Student: The target is a BON domain-containing protein from unclassified Acidobacteriota.

Target sequence: MRKELRALFVMALLAAPYMGLPYSATAQPRENKKQRSELKYGEKLSKEVRHQLVMLPWYSVFDNLAYQVEGDKVILHGQVTRPVLKSDAESVVKSIEGVASVVNNIEVLPLSPMDDQLRRAVFRAIYGDAGLSRYSVQAVPSIHIIVKNGNVTLEGVVDNETDKNLANLRANAVPNVFSVKNNLVVVGNGK

Starting minibinder: SDDEPIPNLDEDKVERIARKVLREGGVSPEDEEEIAEELMNIIRILQSKGFKLSKTQLRNILQNILKAEEIDEKRKILKRFGEEL

Computed backbone of the complex, before any changes:
């Protein structure tokens, strides 16, 4: 629940829980002109990193890319099925103006024909479902399916709690799935 | 443009185009059948719910299926699909 965890979800979440109590009885001392410029710069850099990562041609629903921006340093996290995606993610982020260094902690998932079969089966179970098929119209659909050794992790965002639960049910119904971890984040009205 | 909904989407035409570009892209008859059925299932669901599909969205659906099935000639197939829609 520290800064690093929130930064890792920047791609998926707006969640400005700041609206809970923007207690502005006094101006914060660190909201000087220099600090505001640094925050605005960090937000621009974060948006550009996100843009470059989602535009990678190999990036699919079977990959999960996450990142954290610390000034001019970008830390990459996630799980990918293709080694080239790990290297391409680093290369494209390094090319962004204002990025001084990149730390690449992306995991390349093991080669597994059984996991490949599970990926395709879970994809069909989720994106072929009448309640979830609308997520497939995006260039990179928002429900990501991460499979490692028969264990499924759902990553990304959905519109409501019903969709989050439905994705979990559909993934669990696939034969030979050992477990499903549901990391989907609800954005919107929260049903 | 390609982002605007297609008026009166003809499902049979979309299916014929999809099967044609898959075949011309070297996709096996077995994979062609499976991919085309998966694509048309999604399209029919979305249309039944009143979803207005654009050319871009149709390409995205096919792209996501092709990525999931690990089809090698995806770029060529998707280019032809977009051109014939």
């Amino acid at each position: 629940m520290r800064k690093e965890l929130r930064a890792l979800f920047v791609m998926a979440l707006l969640a400005a829980p700041y609206m809970g109590l923007p207690y502005s009885a006094t101006a914060q001392p660190r909201e000087n002109k220099k600090q505001r410029s640094e925050l605005k710069y960090g937000e621009k850099l974060s948006k550009e990193v996100r843009h470059q990562l989602v535009m990678l041609p190999w990036y699919s629903v079977f990959d999960n890319l996450a990142y954290q921006v610390e000034g001019d340093k970008v830390i990459l996290h996630g799980q990918v099925t293709r080694p080239v995606l790990k290297s391409d993610a680093e290369s494209v982020v390094k090319s962004i103006e204002g990025v001084a260094s990149v730390v690449n902690n992306i995991e390349v998932l093991p080669l597994s024909p059984m996991d490949d079969q599970l990926r395709r089966a879970v994809f069909r179970a989720i994106y072929g479902d009448a309640g979830l098929s609308r997520y497939s119209v995006q260039a990179v659909p928002s429900i990501h399916i991460i499979v490692k050794n028969g264990n499924v992790t759902l990553e990304g965002v959905v519109d409501n709690e019903t969709d989050k639960n439905l994705a979990n049910l559909r993934a669990n119904a696939v034969p030979n799935v050992f477990s499903v971890k549901n990391n989907l984040v609800v954005v919107g009205n929260g049903k | 443009s390609d982002d605007e909904p297609i008026p009166n989407l003809d499902e049979d035409k979309v299916e014929r185009i999809a099967r044609k570009v898959l075949r011309e892209g070297g996709v096996s008859p077995e994979d062609e059948e499976e991919i085309a059925e998966e694509l048309m299932n999604i399209i029919r669901i979305l249309q039944s719910k009143g979803f207005k599909l654009s050319k871009t969205q149709l390409r995205n659906i096919l792209q996501n299926i092709l990525k999931a099935e690990e089809i090698d000639e995806k770029r060529k197939i998707l280019k032809r699909f977009g051109e014939e829609l």

Tutor: Every structure and effect on binding here comes from computational prediction, not measurement.

Student: The first design combines p.Gln57His and p.Glu69Tyr in the binder's third helix. Gln57 touches target Val137, and Glu69 forms a salt bridge with target Arg124. What happens?

Tutor: It outperforms the starting design in silico and becomes the baseline. His57 still touches Val137, while Tyr69 lies against target Arg120 and hydrogen-bonds to Arg124. Binder Glu34 and Glu38 lose their bridges to Arg124. The tyrosine's broad ring may compensate, but neither replacement is tested alone.

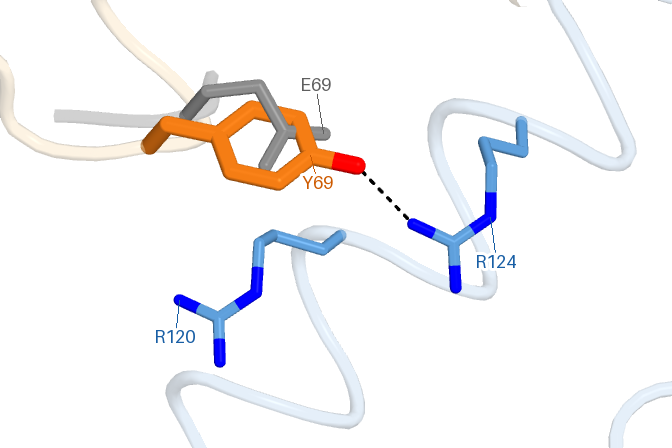
Replacement p.Glu69Tyr beside target Arg120 and Arg124, with the old side chain gray, the new one orange and target residues blue. Throughout, dashed lines are the polar contacts of just the one model drawn; the discussion ignores those that don't recur across predictions.

Student: What about p.Glu38Gln in the second helix, where the glutamate rests against target Phe123 and Arg124?

Tutor: Predicted binding is about the same, so the baseline stays. Glutamine keeps both contacts, suggesting the charge adds little in this design.

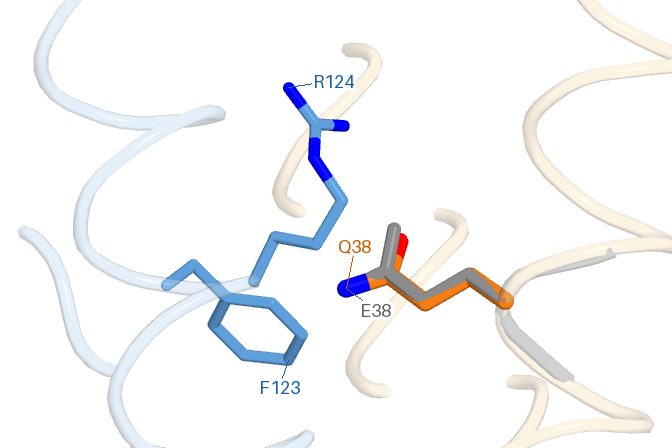
Replacement p.Glu38Gln with target Phe123 and Arg124.

Student: Next come p.Asn60Asp and p.Glu70Arg. Asn60 contacts the target's Val137, Gln138 and Ala139 and hydrogen-bonds to the Val137 backbone. Glu70, in a loop, sits near the like-charged target Asp116.

Tutor: This pair is predicted to bind more weakly and is dropped. Asp60 loses Val137, and binder Tyr69 loses its hydrogen bond. Arg70 bridges to Asp116 but approaches the target's positive Arg82 and Arg119. Either replacement could be responsible: aspartate lacks asparagine's hydrogen-bond donor, and the charge reversal trades one repulsion for another.

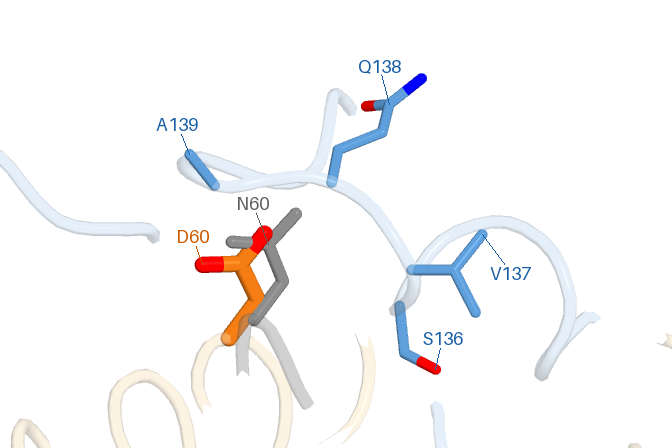
Replacement p.Asn60Asp with target Ser136, Val137, Gln138 and Ala139.

Student: In the fourth helix, Lys74 lies near target Arg82, also positive. How does p.Lys74Asn fare?

Tutor: Tighter binding is predicted, and this becomes the baseline. Asn74 makes no steady target contact, but binder Asp72 now bridges to Arg82 and touches target Trp58, and binder Glu38 regains its bridge to Arg124. Removing the repulsion probably lets the neighboring loop settle against the target.

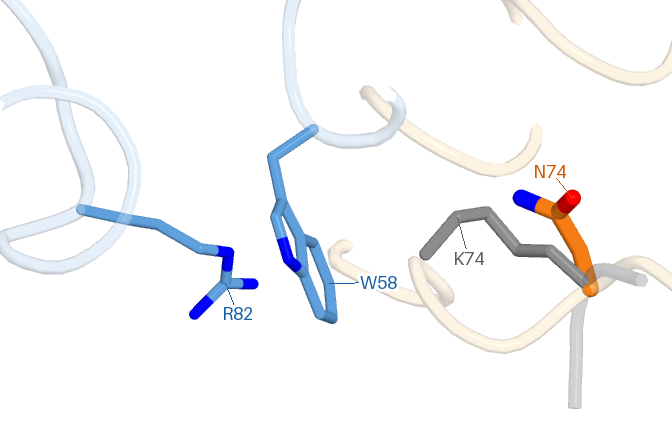
Replacement p.Lys74Asn with target Trp58 and Arg82.

Student: And p.Phe51Tyr with p.Leu53Gln? In this binder loop, Phe51 leans on target Val137 and Leu53 only grazes it.

Tutor: The design performs about equally in silico, leaving the baseline unchanged. Tyr51 shifts to target Arg134, Gln53 still grazes Val137, and binder Ile61 picks up target Ser136. The loop seems to tolerate some polarity.

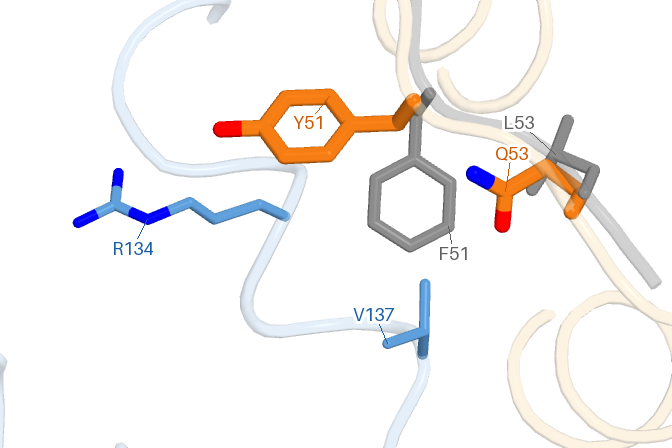
Replacements p.Phe51Tyr and p.Leu53Gln with target Arg134 and Val137.

Student: What does p.Asn60Val do, given that asparagine's hydrogen bond to the target's Val137 backbone?

Tutor: It underperforms badly in silico and is discarded. Valine touches the same target residues but loses the hydrogen bond, which its side chain cannot make. That loss is a plausible cause, as is valine's poorer fit in a helix.

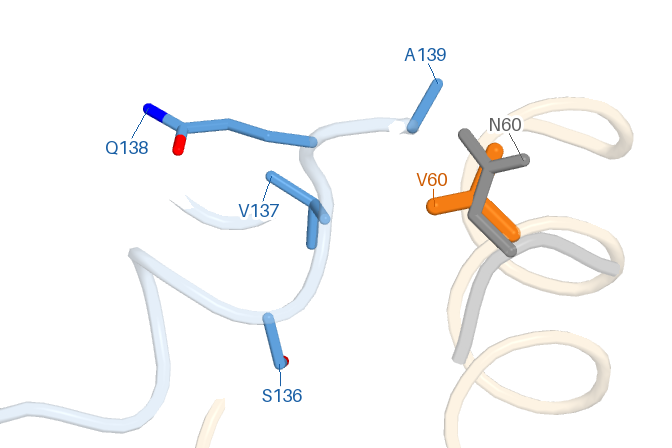
Replacement p.Asn60Val with target Ser136, Val137, Gln138 and Ala139.

Student: Then p.His57Glu with p.Asn60Arg? Both old residues touch target Val137, with Asn60 bonding to its backbone.

Tutor: The pair is predicted to bind far more weakly, so the baseline holds. Both keep their contacts, including the hydrogen bond. Elsewhere, binder Asn64 loses its bond to the target's Gln138 backbone, Glu38 loses its bridge, and Phe51 moves from Val137 to target Arg134. Arginine's bulk may disturb the fit, though Glu57 could also be responsible. A hydrogen bond at position 60 apparently guarantees little by itself.

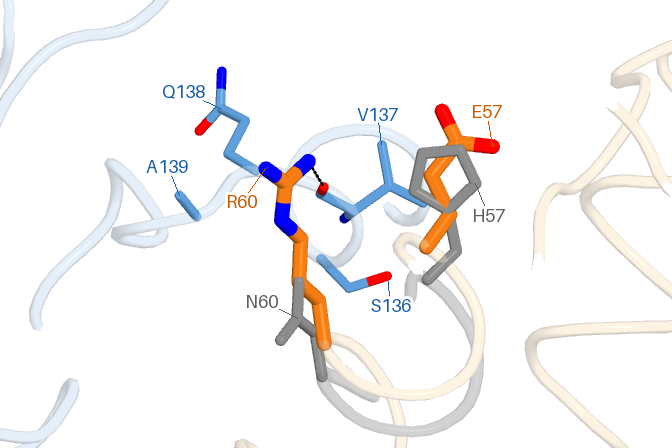
Replacements p.Asn60Arg and p.His57Glu with target Ser136, Val137, Gln138 and Ala139.

Student: Binder Ile61 also rests on target Val137. What comes of p.Ile61Val?

Tutor: There is no real change in predicted binding, and isoleucine stays. Valine touches both Val137 and target Ser136, so a slightly smaller hydrophobic group appears sufficient.

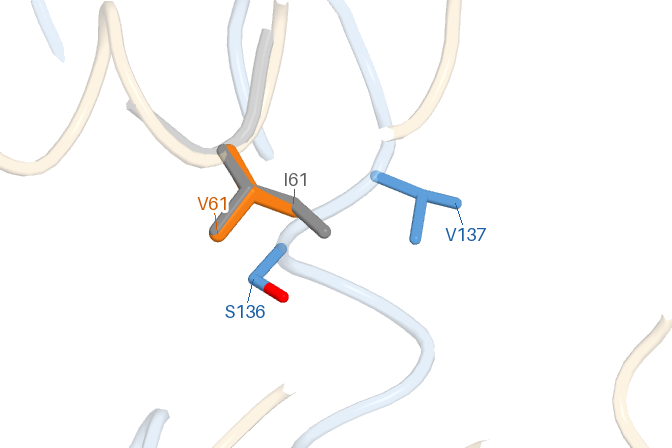
Replacement p.Ile61Val with target Ser136 and Val137.

Student: Now p.Glu38Asn and p.Leu46Val, both in the second helix. Glu38 touches target Phe123 and bridges to Arg124, while Leu46 contacts target Ser133 and Arg134.

Tutor: Much weaker binding is predicted, and neither is kept. Asn38 retains only a contact with Arg124, without the bridge, and Val46 reaches only Ser133. Both are shorter and less favorable in helices, so lost reach or helix stability may matter, but their effects cannot be separated.

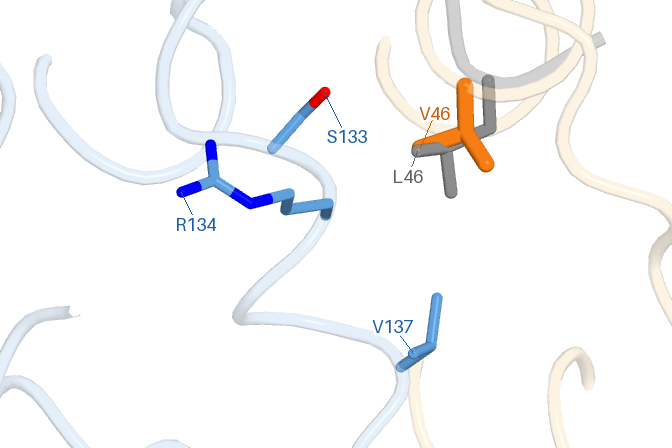
Replacement p.Leu46Val with target Ser133, Arg134 and Val137.

Student: Suppose p.Asn60Val is combined with p.Ala68Leu. Asn60 bonds to the target's Val137 backbone, and Ala68, in the same helix, sits against target Phe62, Arg120 and Phe123.

Tutor: That underperforms by a wide margin in silico and is set aside. No reliable arrangement of the complex emerges, so there are no new contacts to interpret. Val60 is already costly alone, leaving leucine's share unclear.

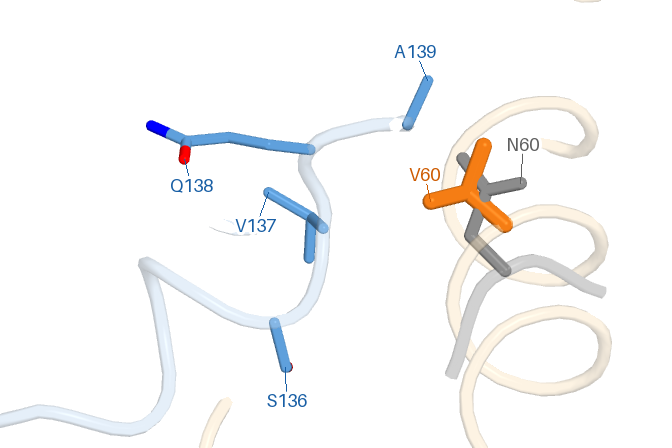
Replacement p.Asn60Val with target Ser136, Val137, Gln138 and Ala139.

Student: How about p.Glu38Phe with p.Asn64Leu? Glu38 touches target Phe123 and bridges to Arg124. Asn64 touches target Phe123 and Pro141 and hydrogen-bonds to the backbones of Ser136 and Gln138.

Tutor: This design is predicted to bind more tightly and becomes the baseline. Phe38 spreads across target Phe123, Arg124, Tyr127 and Gly128, while Leu64 nestles among target Val61, Phe123, Tyr127, Ser136 and Pro141. Binder Asp31 gains a bridge to target Arg120, although binder Ile42 and Ile65 lose contact with Tyr127 and Phe123, respectively. Covering this largely nonpolar patch probably outweighs the lost polar bonds, with the credit belonging to the pair.

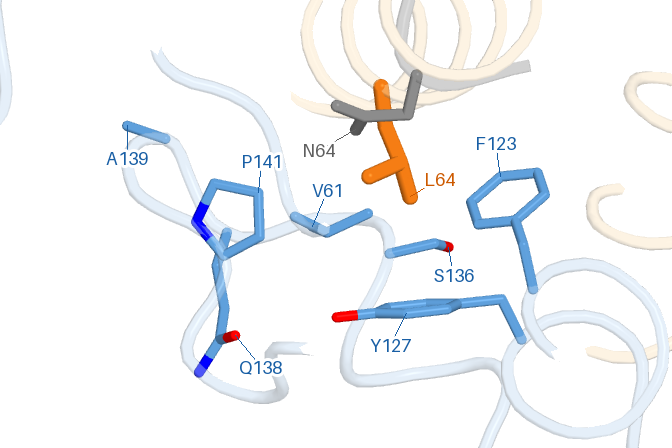
Replacement p.Asn64Leu with target Val61, Phe123, Tyr127, Ser136, Gln138, Ala139 and Pro141.

Student: Next are p.Glu37Tyr and p.Ala68Arg. Glu37 has no steady target contact, and Ala68 now touches target Phe62 and Phe123.

Tutor: In silico, the design underperforms the baseline severely and is dropped. Its placement on the target is too uncertain to give contacts. A long, charged arginine may not fit against those rings, though Tyr37 cannot be excluded as a cause.

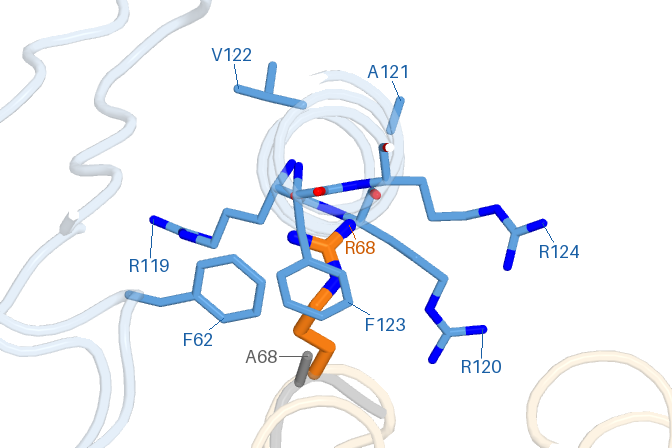
Replacement p.Ala68Arg, overlaid on the baseline's pose, with target Phe62, Arg119, Arg120, Ala121, Val122, Phe123 and Arg124.

Student: And p.Ala68Lys alone, where alanine meets those same target phenylalanines?

Tutor: It is predicted to bind much more weakly, so alanine remains. Again no dependable binding arrangement appears. This time position 68 alone accounts for the loss, presumably through size, charge or both.

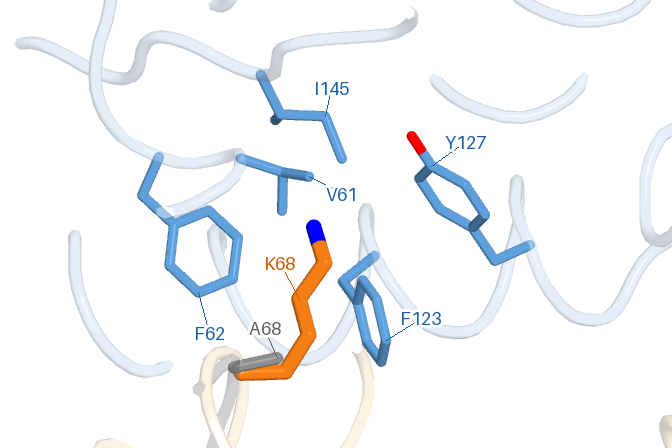
Replacement p.Ala68Lys, overlaid on the baseline's pose, with target Val61, Phe62, Phe123, Tyr127 and Ile145.

Student: What about p.Ala68Leu by itself, at that contact with target Phe62 and Phe123?

Tutor: It underperforms heavily in silico and is not kept. Leucine touches both rings and target Arg120. Binder Asp31 loses its bridge to Arg120, while binder Glu34 gains one to target Arg124. The contacts hardly explain so large a drop, but since leucine is uncharged, excess bulk is the likely problem.

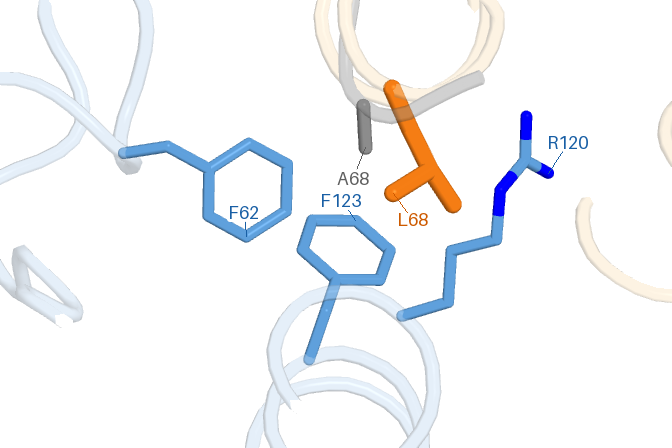
Replacement p.Ala68Leu with target Phe62, Arg120 and Phe123.

Student: Then p.Leu46Pro with p.Ala68Gly? Leu46 contacts target Ser133 and Arg134, and Ala68 contacts the two phenylalanines.

Tutor: Predicted binding is far weaker, and the baseline stands. Pro46 has no steady target contact, and Gly68 only brushes target Phe62, Arg120 and Phe123. Neighboring contacts shift too, with binder Lys49 leaving target Ala130 and Phe51 leaving Val137. Proline and glycine both tend to destabilize helices, so either may contribute.

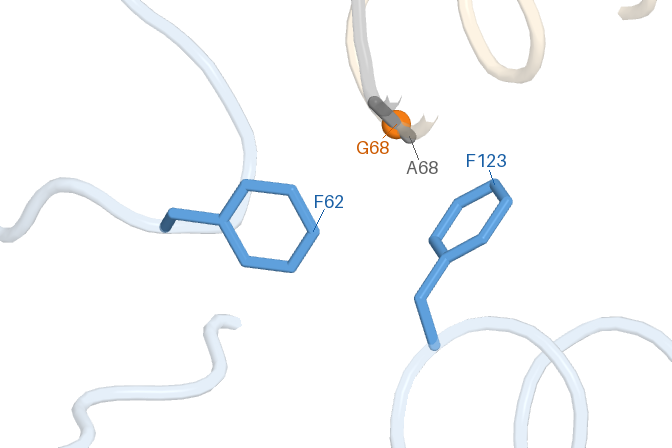
Replacement p.Ala68Gly with target Phe62 and Phe123.

Student: Which design is best overall?

Tutor: The one carrying p.Glu38Phe, p.Gln57His, p.Asn64Leu, p.Glu69Tyr and p.Lys74Asn. It is predicted to bind far more tightly than the starting design, with a confidently modelled interface.

Final sequence: SDDEPIPNLDEDKVERIARKVLREGGVSPEDEEEIAEFLMNIIRILQSKGFKLSKTHLRNILQLILKAYEIDENRKILKRFGEEL

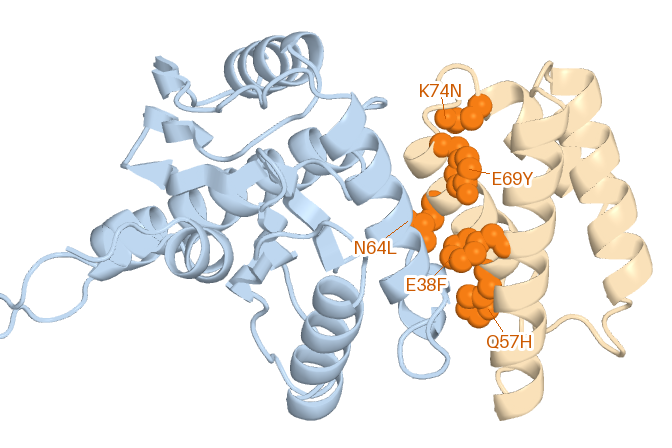
The whole final complex, with the target pale blue, the binder pale orange and side chains that differ from the start as orange spheres.

Student: So what does this target want from a binder?

Tutor: The predictions favor hydrophobic coverage around target Phe123 and Tyr127, supplied jointly by binder Phe38 and Leu64, with a small alanine at 68 against target Phe62 and Phe123. Along the target's stretch from Ser133 to Ala139, they favor keeping binder Leu46, the hydrogen-bonding Asn60, and isoleucine or valine at 61.

The target's arginines appear to suit acidic or aromatic partners: binder Asp31 at Arg120, Asp72 at Arg82, and Tyr69 at Arg120 and Arg124. Neutral asparagine is preferred to lysine at 74.

The predictions argue against bulky residues at 68, positive charge near target Arg82 and valine at 60. Less certainly, because they appear only in paired replacements, they also discourage charged residues at 60, shorter side chains at 38 and 46, and proline or glycine within the contacting helices.